# Design review: a minibinder against a Streptomyces DUF4440 protein

A methionine sits in a long loop near the C-terminal end of the target, with side chains from two binder helices gathered around it. The target is a DUF4440 domain-containing protein from Streptomyces, possibly represented here by a single domain, and the design is an 87-residue minibinder.

Target sequence: MDRAEITDLLDRYLRSLDEGIFDEAWARAFHTEEVTAVMPAGTVHGRDALLASVSQAMALFDRTVHLGTNAVIEIDGDRATARGAQLSTHVLAGGSGALFISAGHADSELVRTPDGWRISASSLRIAWTQGTPPRMATGPGTERRDTA

Starting binder sequence: MEEEFKELKEKLKKIGFGPGSEFVFMYGLHFLFNAKNEEVAKEIYENIKEVLEARLKEAEGEKKERIEEFLKTLKDYYELVKEELSQ

Modelled complex:
Amino acid sequence: MDRAEITDLLDRYLRSLDEGIFDEAWARAFHTEEVTAVMPAGTVHGRDALLASVSQAMALFDRTVHLGTNAVIEIDGDRATARGAQLSTHVLAGGSGALFISAGHADSELVRTPDGWRISASSLRIAWTQGTPPRMATGPGTERRDTA
Amino acid sequence: MEEEFKELKEKLKKIGFGPGSEFVFMYGLHFLFNAKNEEVAKEIYENIKEVLEARLKEAEGEKKERIEEFLKTLKDYYELVKEELSQ
Repeated sequence: MDRAEITDLLDRYLRSLDEGIFDEAWARAFHTEEVTAVMPAGTVHGRDALLASVSQAMALFDRTVHLGTNAVIEIDGDRATARGAQLSTHVLAGGSGALFISAGHADSELVRTPDGWRISASSLRIAWTQGTPPRMATGPGTERRDTA
Repeated sequence: MEEEFKELKEKLKKIGFGPGSEFVFMYGLHFLFNAKNEEVAKEIYENIKEVLEARLKEAEGEKKERIEEFLKTLKDYYELVKEELSQ
């Protein structure tokens, strides 16, 4: 059923962020090629750019637990929207054990494809944060992805 | 402050970092814009500066010049943030 499939996709997406394996297979499993993501830091266009952005952003954290809830799902044929809350919890990289927590509203647009439902657009609007902001690494790791 | 912040973000985009690095730098700027006190602002600014200086060592030509100009603009912005927070 479409509602159950959309819910499963979004739940698997949030779990995948915590599992931390970001490659082309991950990007294709959840997103259309032309996906657009609006995030507090800015808007990212396209699946390849989104993969690069998520990979770099998640590397700022040692461990995360992302929770999504209260999703209001509306389905119109081959298109759907999901509007819900997201609580994102992070332990910062670098061994300190410092926490960074954000709470906000996560909205998704989805389309039915031959391979199932995929996210075609997303937005995350932060309502509040708590804790120590993450630090960027000064080493070569962040440079590996700057031309993608 | 918002106009200066917008200009800073536009200069970052013009440097030509890839989307992943640009996204992470944009988060750094967002945290600086929203810093609650001078100590936090200093830590964020110094982190952004350190990473960009590392990138500067590998940059050449126009990209190097764009990073140098951005660092100058970032410092000016940081001084404005400090001034606002001291009030």

Binder helix 2 lies across the target's P40–A41 loop and the helical stretch from A49 to L60. Binder helix 3 follows the long loop that carries the methionine, target M136.

All structures and effects on binding are computed rather than measured, with each outcome reflecting how a structure predictor rates the interface. Each variant is compared with the parent sequence, meaning the best design up to that point.

## The long loop and the P40–A41 loop

V51K, in binder helix 3, is inferior by the score and is set aside. The valine rests against target M136 and T138, whereas the lysine variant cannot be placed on the target with confidence. A long, charged side chain is probably a poor substitute for a compact, nonpolar one beside the methionine.

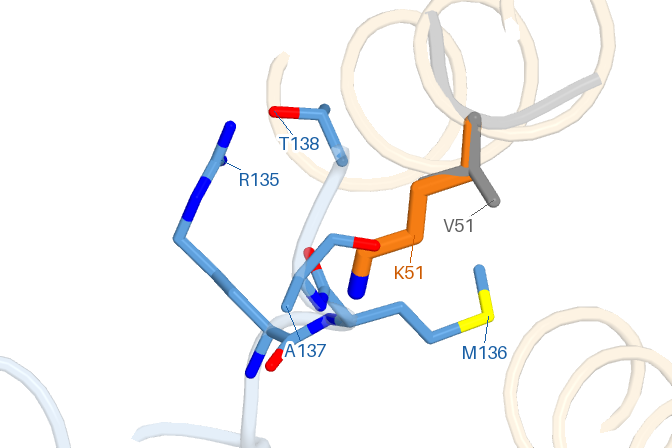
V51K laid onto the parent's pose near target R135, M136, A137 and T138, with the old side chain gray, the new one orange and target residues blue. Throughout, dashed lines are the polar contacts of just the one model drawn; the text follows the consensus of the predictions, so the two can differ.

H30W, in helix 2, is far superior by the score. The histidine only grazes target P40, while tryptophan packs against that proline and reaches the strand residues I126 and T129. Its larger ring system appears to cover a mostly nonpolar patch that histidine is too small to span. This variant becomes the parent sequence.

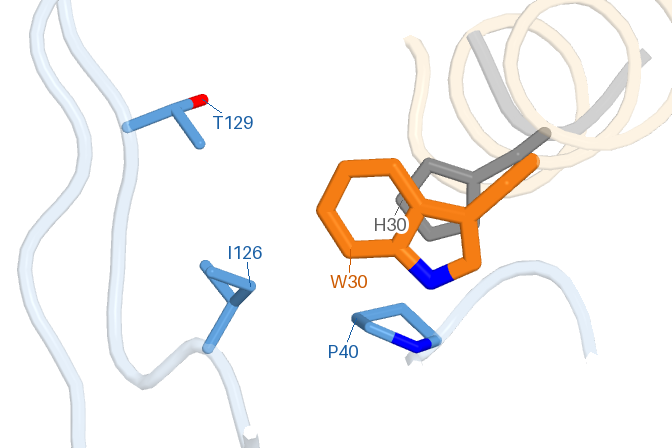
H30W with target P40, I126 and T129.

With E43D in helix 3, the score is about unchanged, and the mutation is not kept. Either acid makes only glancing contact with target R135, so shortening the side chain seems to give up little. Elsewhere, binder S21 loses its contact with target D146 at no evident cost.

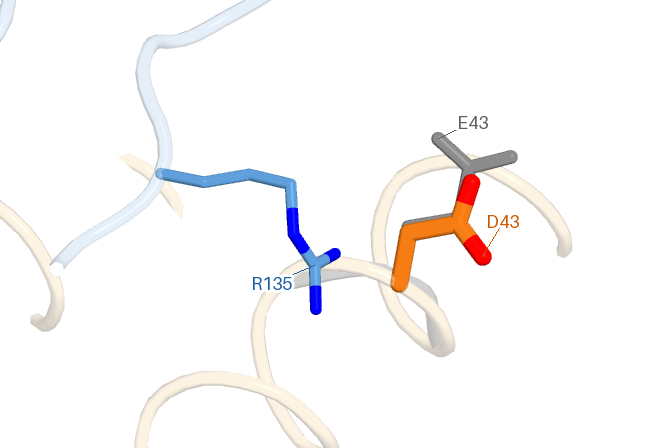
E43D beside target R135.

## Helix 2 and the loop leading into it

F23W is expected to hurt binding badly, so phenylalanine stays. In the parent sequence it sits among target M39, V44, S53 and A57. Tryptophan keeps the first three and adds A41 and G42, but lets go of A57. The bulkier ring may be unable to settle as well between the target's strands and helix, even though it finds new neighbours.

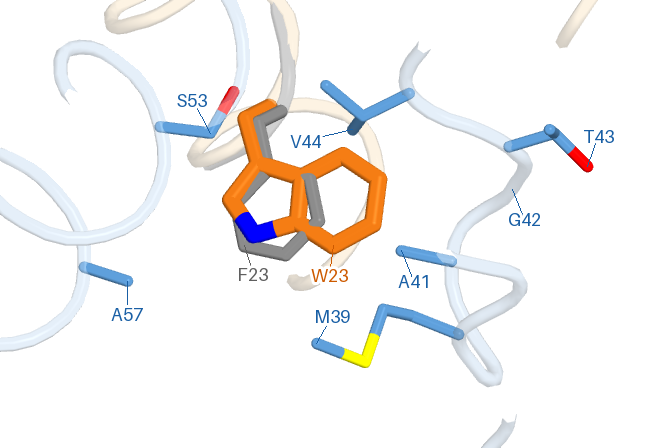
F23W among target M39, A41, G42, V44, S53 and A57.

F25L scores about level with the parent sequence and is not adopted. Leucine lies against target M136 as phenylalanine does, which suggests that this contact does not need an aromatic ring. Target D146 loses both its packing with binder S21 and its salt bridge to binder R55, with little apparent consequence.

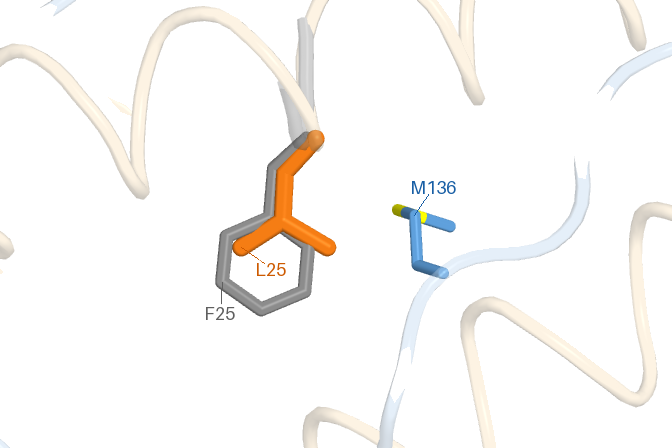
F25L next to target M136.

Y27Q is expected to help. The tyrosine packs against target P40 and A41, while glutamine only brushes A41, A57, L60 and P134. These lighter contacts do not explain the gain, although removing a bulky ring one turn from binder W30 might let the helix sit more comfortably. Y27Q joins H30W in the parent sequence.

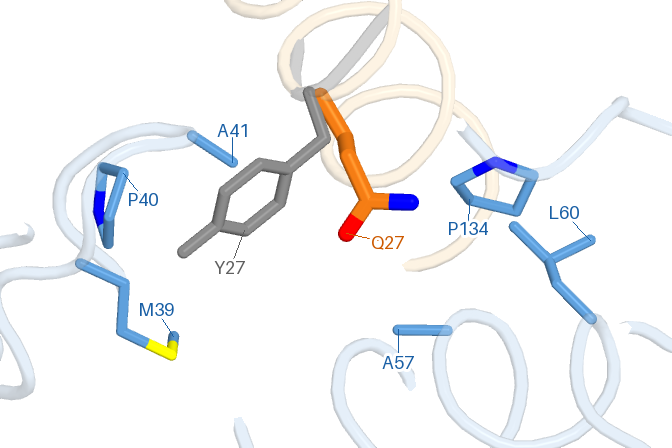
Y27Q with target P40, A41, A57, L60 and P134.

Near the start of helix 2, G20H is far inferior by the score and is dropped. The glycine lies just within reach of target A52, S53, Q56 and D146. Histidine packs against Q56 and R145 and makes a backbone hydrogen bond to D146, but contacts disappear along the helix: binder P19, F23 and F31 part from target A49, A57 and P134, respectively. A large side chain at this close approach probably shifts the whole helix.

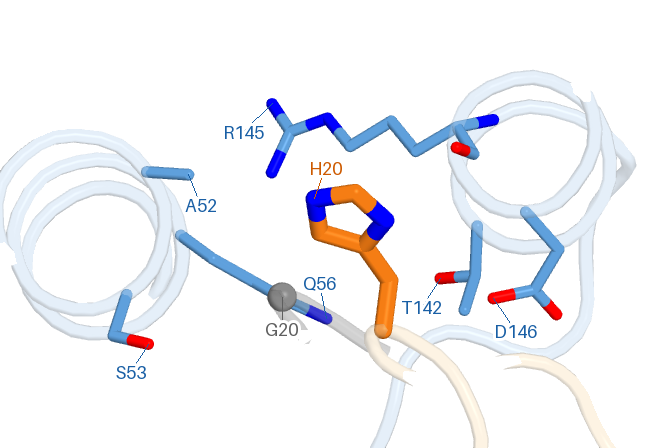
G20H near target A52, S53, Q56, R145 and D146.

F17R, in the loop before helix 2, is expected to hurt severely and is not carried forward. The phenylalanine has no consistent contact with the target, yet the arginine variant yields no reliable binding pose. Direct contacts cannot account for this. One possibility is that F17 supports the binder's own fold in a way that a charged residue cannot.

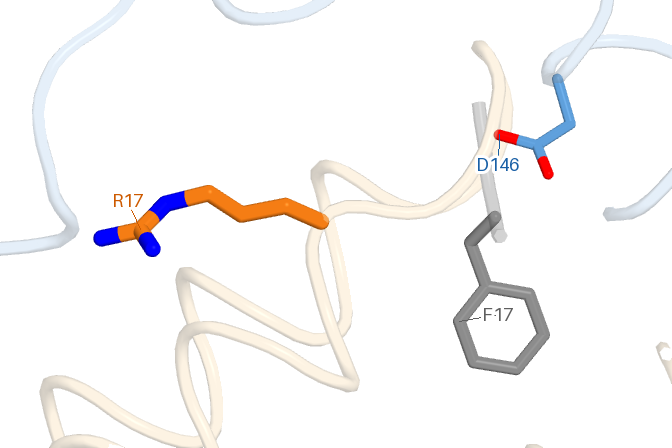
F17R laid onto the parent's pose, with target D146.

V24L makes little difference to the score, and valine is retained. It touches target Q56 and M136, and leucine keeps both while extending to L60. There seems to be room for a slightly longer aliphatic side chain, but no clear reward for filling it.

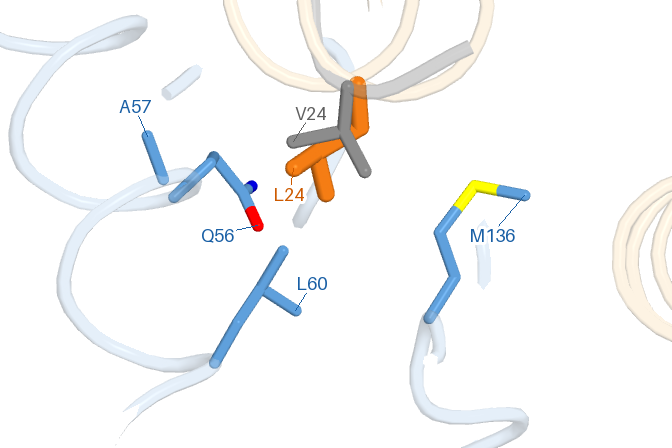
V24L with target Q56, A57, L60 and M136.

## Around target R135 and M136

By the score, F25N is far inferior, so the parent sequence stands. Phenylalanine lies against target M136, and with asparagine there is no dependable model of the complex. Because the similarly sized leucine is tolerated, polarity is the likelier problem. An amide would be poorly satisfied against the methionine or among the binder's own nonpolar residues.

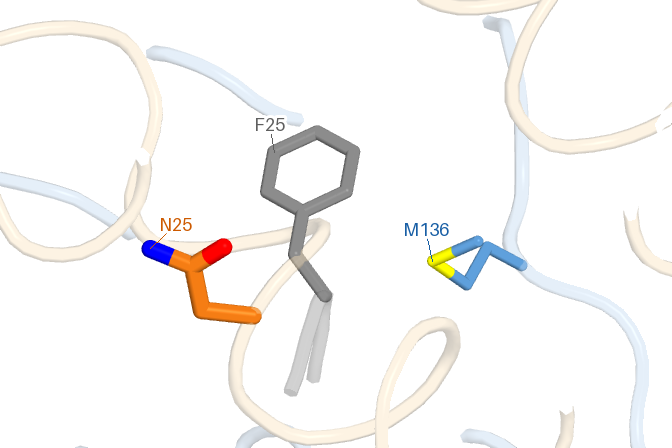
F25N laid onto the parent's pose beside target M136.

I48W, in helix 3, is expected to hurt a great deal and is discarded. Both isoleucine and tryptophan contact target M136, and binder S21 even gains a hydrogen bond to target Q56. The contacts therefore leave the drop unexplained. The large ring may crowd the space where the two binder helices meet around the methionine.

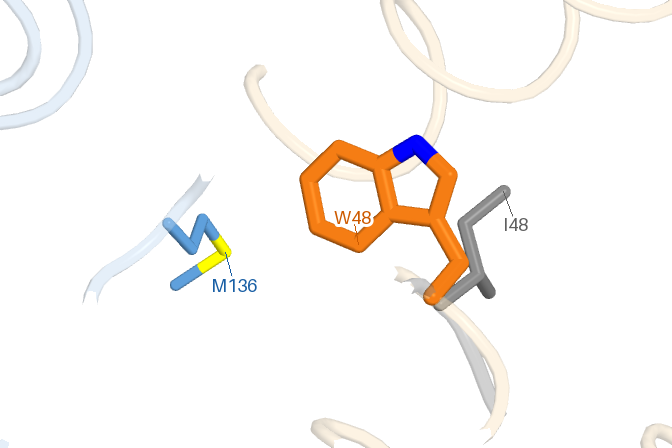
I48W next to target M136.

E50Q is roughly neutral by the score and is left out. The glutamate forms a salt bridge with target R135 and leans on T138, while glutamine keeps only a faint touch on T138. The ion pair evidently adds little in this prediction, as is common when charged groups can be satisfied by water instead.

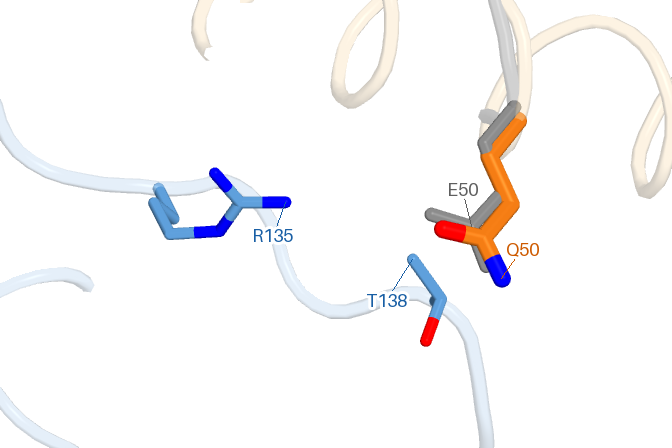
E50Q with target R135 and T138.

N47Q ranks as far inferior by the score, and asparagine remains. It packs against target R135 and M136 and hydrogen-bonds to the backbone of M136. With glutamine, the binder's position on the target becomes uncertain. Both residues carry an amide, so the likely issue is reach: one extra methylene could carry that group past the spot where the hydrogen bond forms.

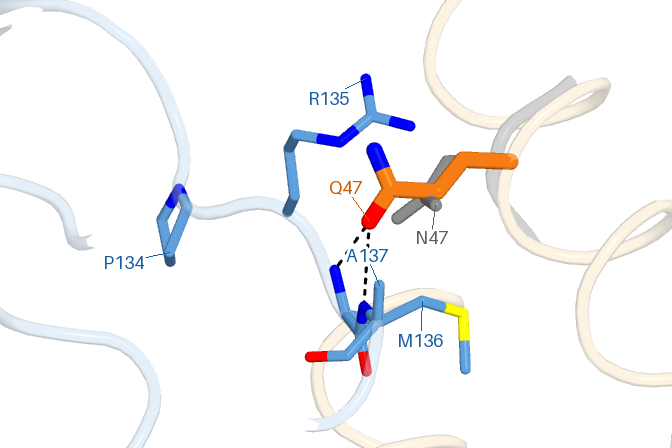
N47Q near target P134, R135, M136 and A137.

## The nonpolar face of helix 2

F23I is expected to hurt substantially and is not kept. Here the phenylalanine contacts target M39, A41, V44, S53 and A57. Isoleucine picks up G42 but no longer reaches V44 or A57, presumably because a short, branched side chain cannot span the pocket. Both isoleucine and tryptophan lose A57, which points to a preference for phenylalanine's particular shape.

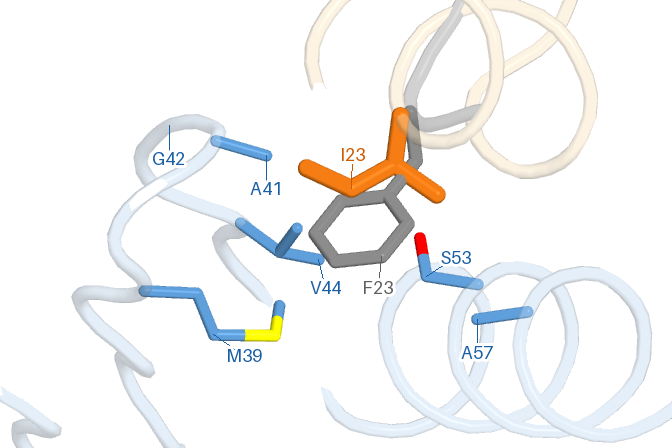
F23I among target M39, A41, G42, V44, S53 and A57.

At the other end of the helix, F31L is inferior by the score, leaving the parent sequence as it is. Leucine meets the same target residues as phenylalanine: F100, P133 and P134. An aromatic face may pack better against these rings than an aliphatic group does. The salt bridge from binder E50 to target R135 also disappears, but the neutral result for E50Q argues against that as the cause.

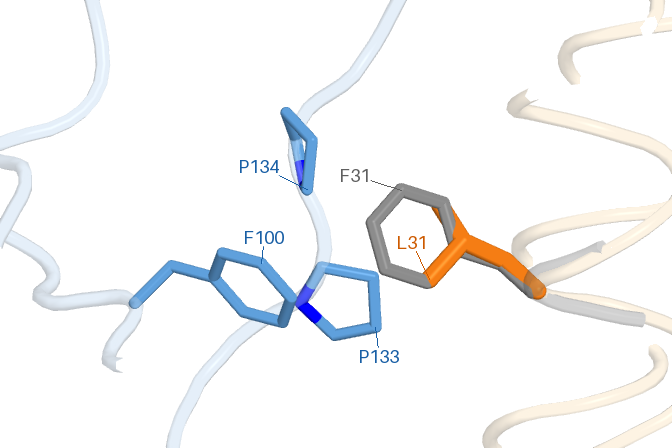
F31L with target F100, P133 and P134.

V24Y is far inferior by the score and goes no further. Tyrosine keeps valine's contacts with target Q56 and M136, adds L60 and hydrogen-bonds to the backbone of A137. Binder Q27 also settles against target A41 and A57. However, binder I48 comes away from target M136. Given that leucine is tolerated, the larger tyrosine probably disturbs the packing around the methionine by more than its new contacts can repay.

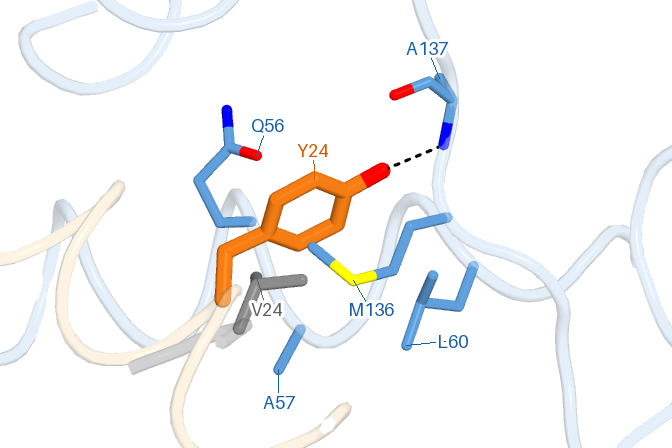
V24Y near target Q56, A57, L60, M136 and A137.

## The ends of helix 3

E58N leaves the score essentially where it is and is not adopted. The glutamate sits close to the like charge of target E143, and asparagine replaces that pairing with a hydrogen bond. The change looks favorable chemically, but this edge of the interface may be too exposed or mobile for it to matter.

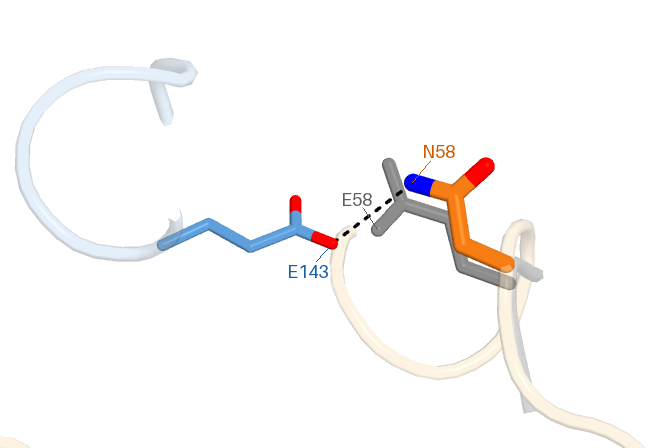
E58N beside target E143.

V40E is superior by the score and enters the parent sequence. Valine hardly reaches target P133, whereas the longer glutamate packs against it. Nearby, binder K36 gains hydrogen bonding to target T129. The benefit may come from the closer fit to the proline, from a better-positioned lysine, or from both.

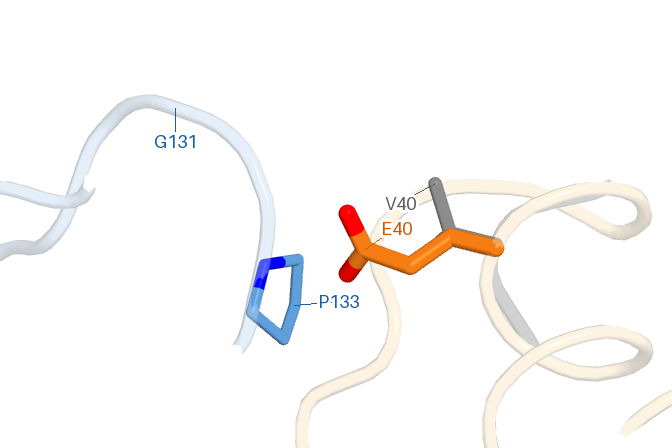
V40E with target G131 and P133.

E43D, now tested alongside H30W, Y27Q and V40E, is again expected neither to help nor to hurt, so glutamate stays. Aspartate turns a marginal contact with target R135 into a backbone hydrogen bond, while binder P19 loses contact with target A148. The similar result in two backgrounds suggests that the length of this acid matters little.

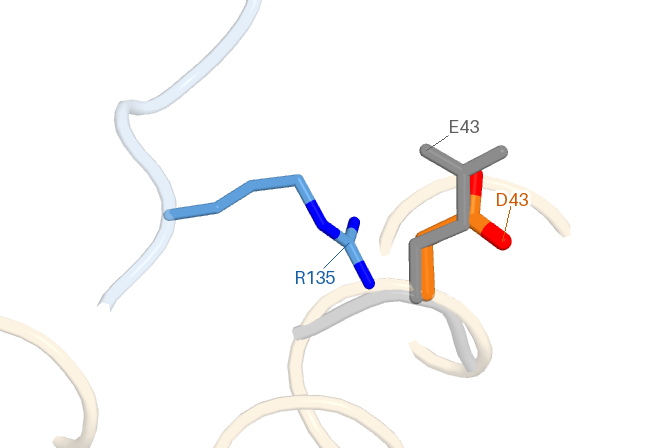
E43D with target R135.

## The whole interface

The best design overall carries H30W, Y27Q and V40E. It is far superior to the starting design by the score, and its interface is predicted with confidence.

Final binder sequence: MEEEFKELKEKLKKIGFGPGSEFVFMQGLWFLFNAKNEEEAKEIYENIKEVLEARLKEAEGEKKERIEEFLKTLKDYYELVKEELSQ

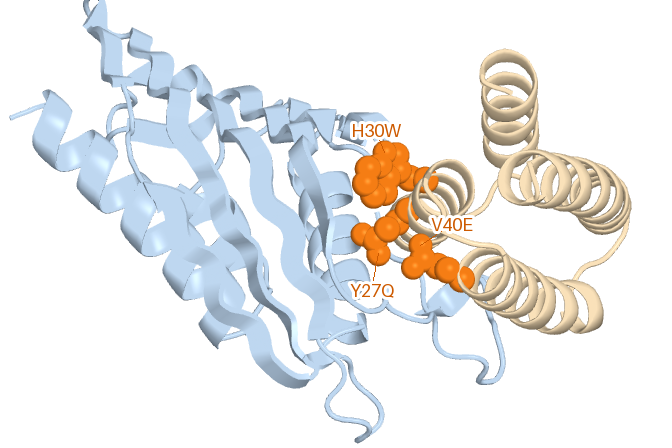
The final complex, with the target pale blue, the binder pale orange and the side chains of H30W, Y27Q and V40E as orange spheres.

Along binder helix 2, the predictions favor aromatic side chains matched to their sites. Position 23 prefers phenylalanine to either tryptophan or isoleucine in the pocket lined by target M39, V44, S53 and A57. Tryptophan at 30 covers target P40, I126 and T129 and gives the largest predicted gain, while phenylalanine at 31 suits target F100, P133 and P134. Between these rings, glutamine is preferred to tyrosine at 27.

Around target M136, the predictions favor a nonpolar enclosure of limited bulk: valine or leucine at binder position 24, phenylalanine or leucine at 25, isoleucine at 48 and valine at 51. Asparagine at 47 adds a hydrogen bond to the methionine's backbone, and its length appears to matter. Toward the edge, glutamate is favored at 40, beside target P133, whereas the modest changes to the binder's acids at 43, 50 and 58 have little computed effect.

The predictions argue against polar or charged replacements at binder positions 25 and 51, large rings at 24 and 48, and a longer amide at 47. They also favor keeping glycine at 20, where the helix runs close to the target, and phenylalanine at 17, even though it lies outside the modelled interface.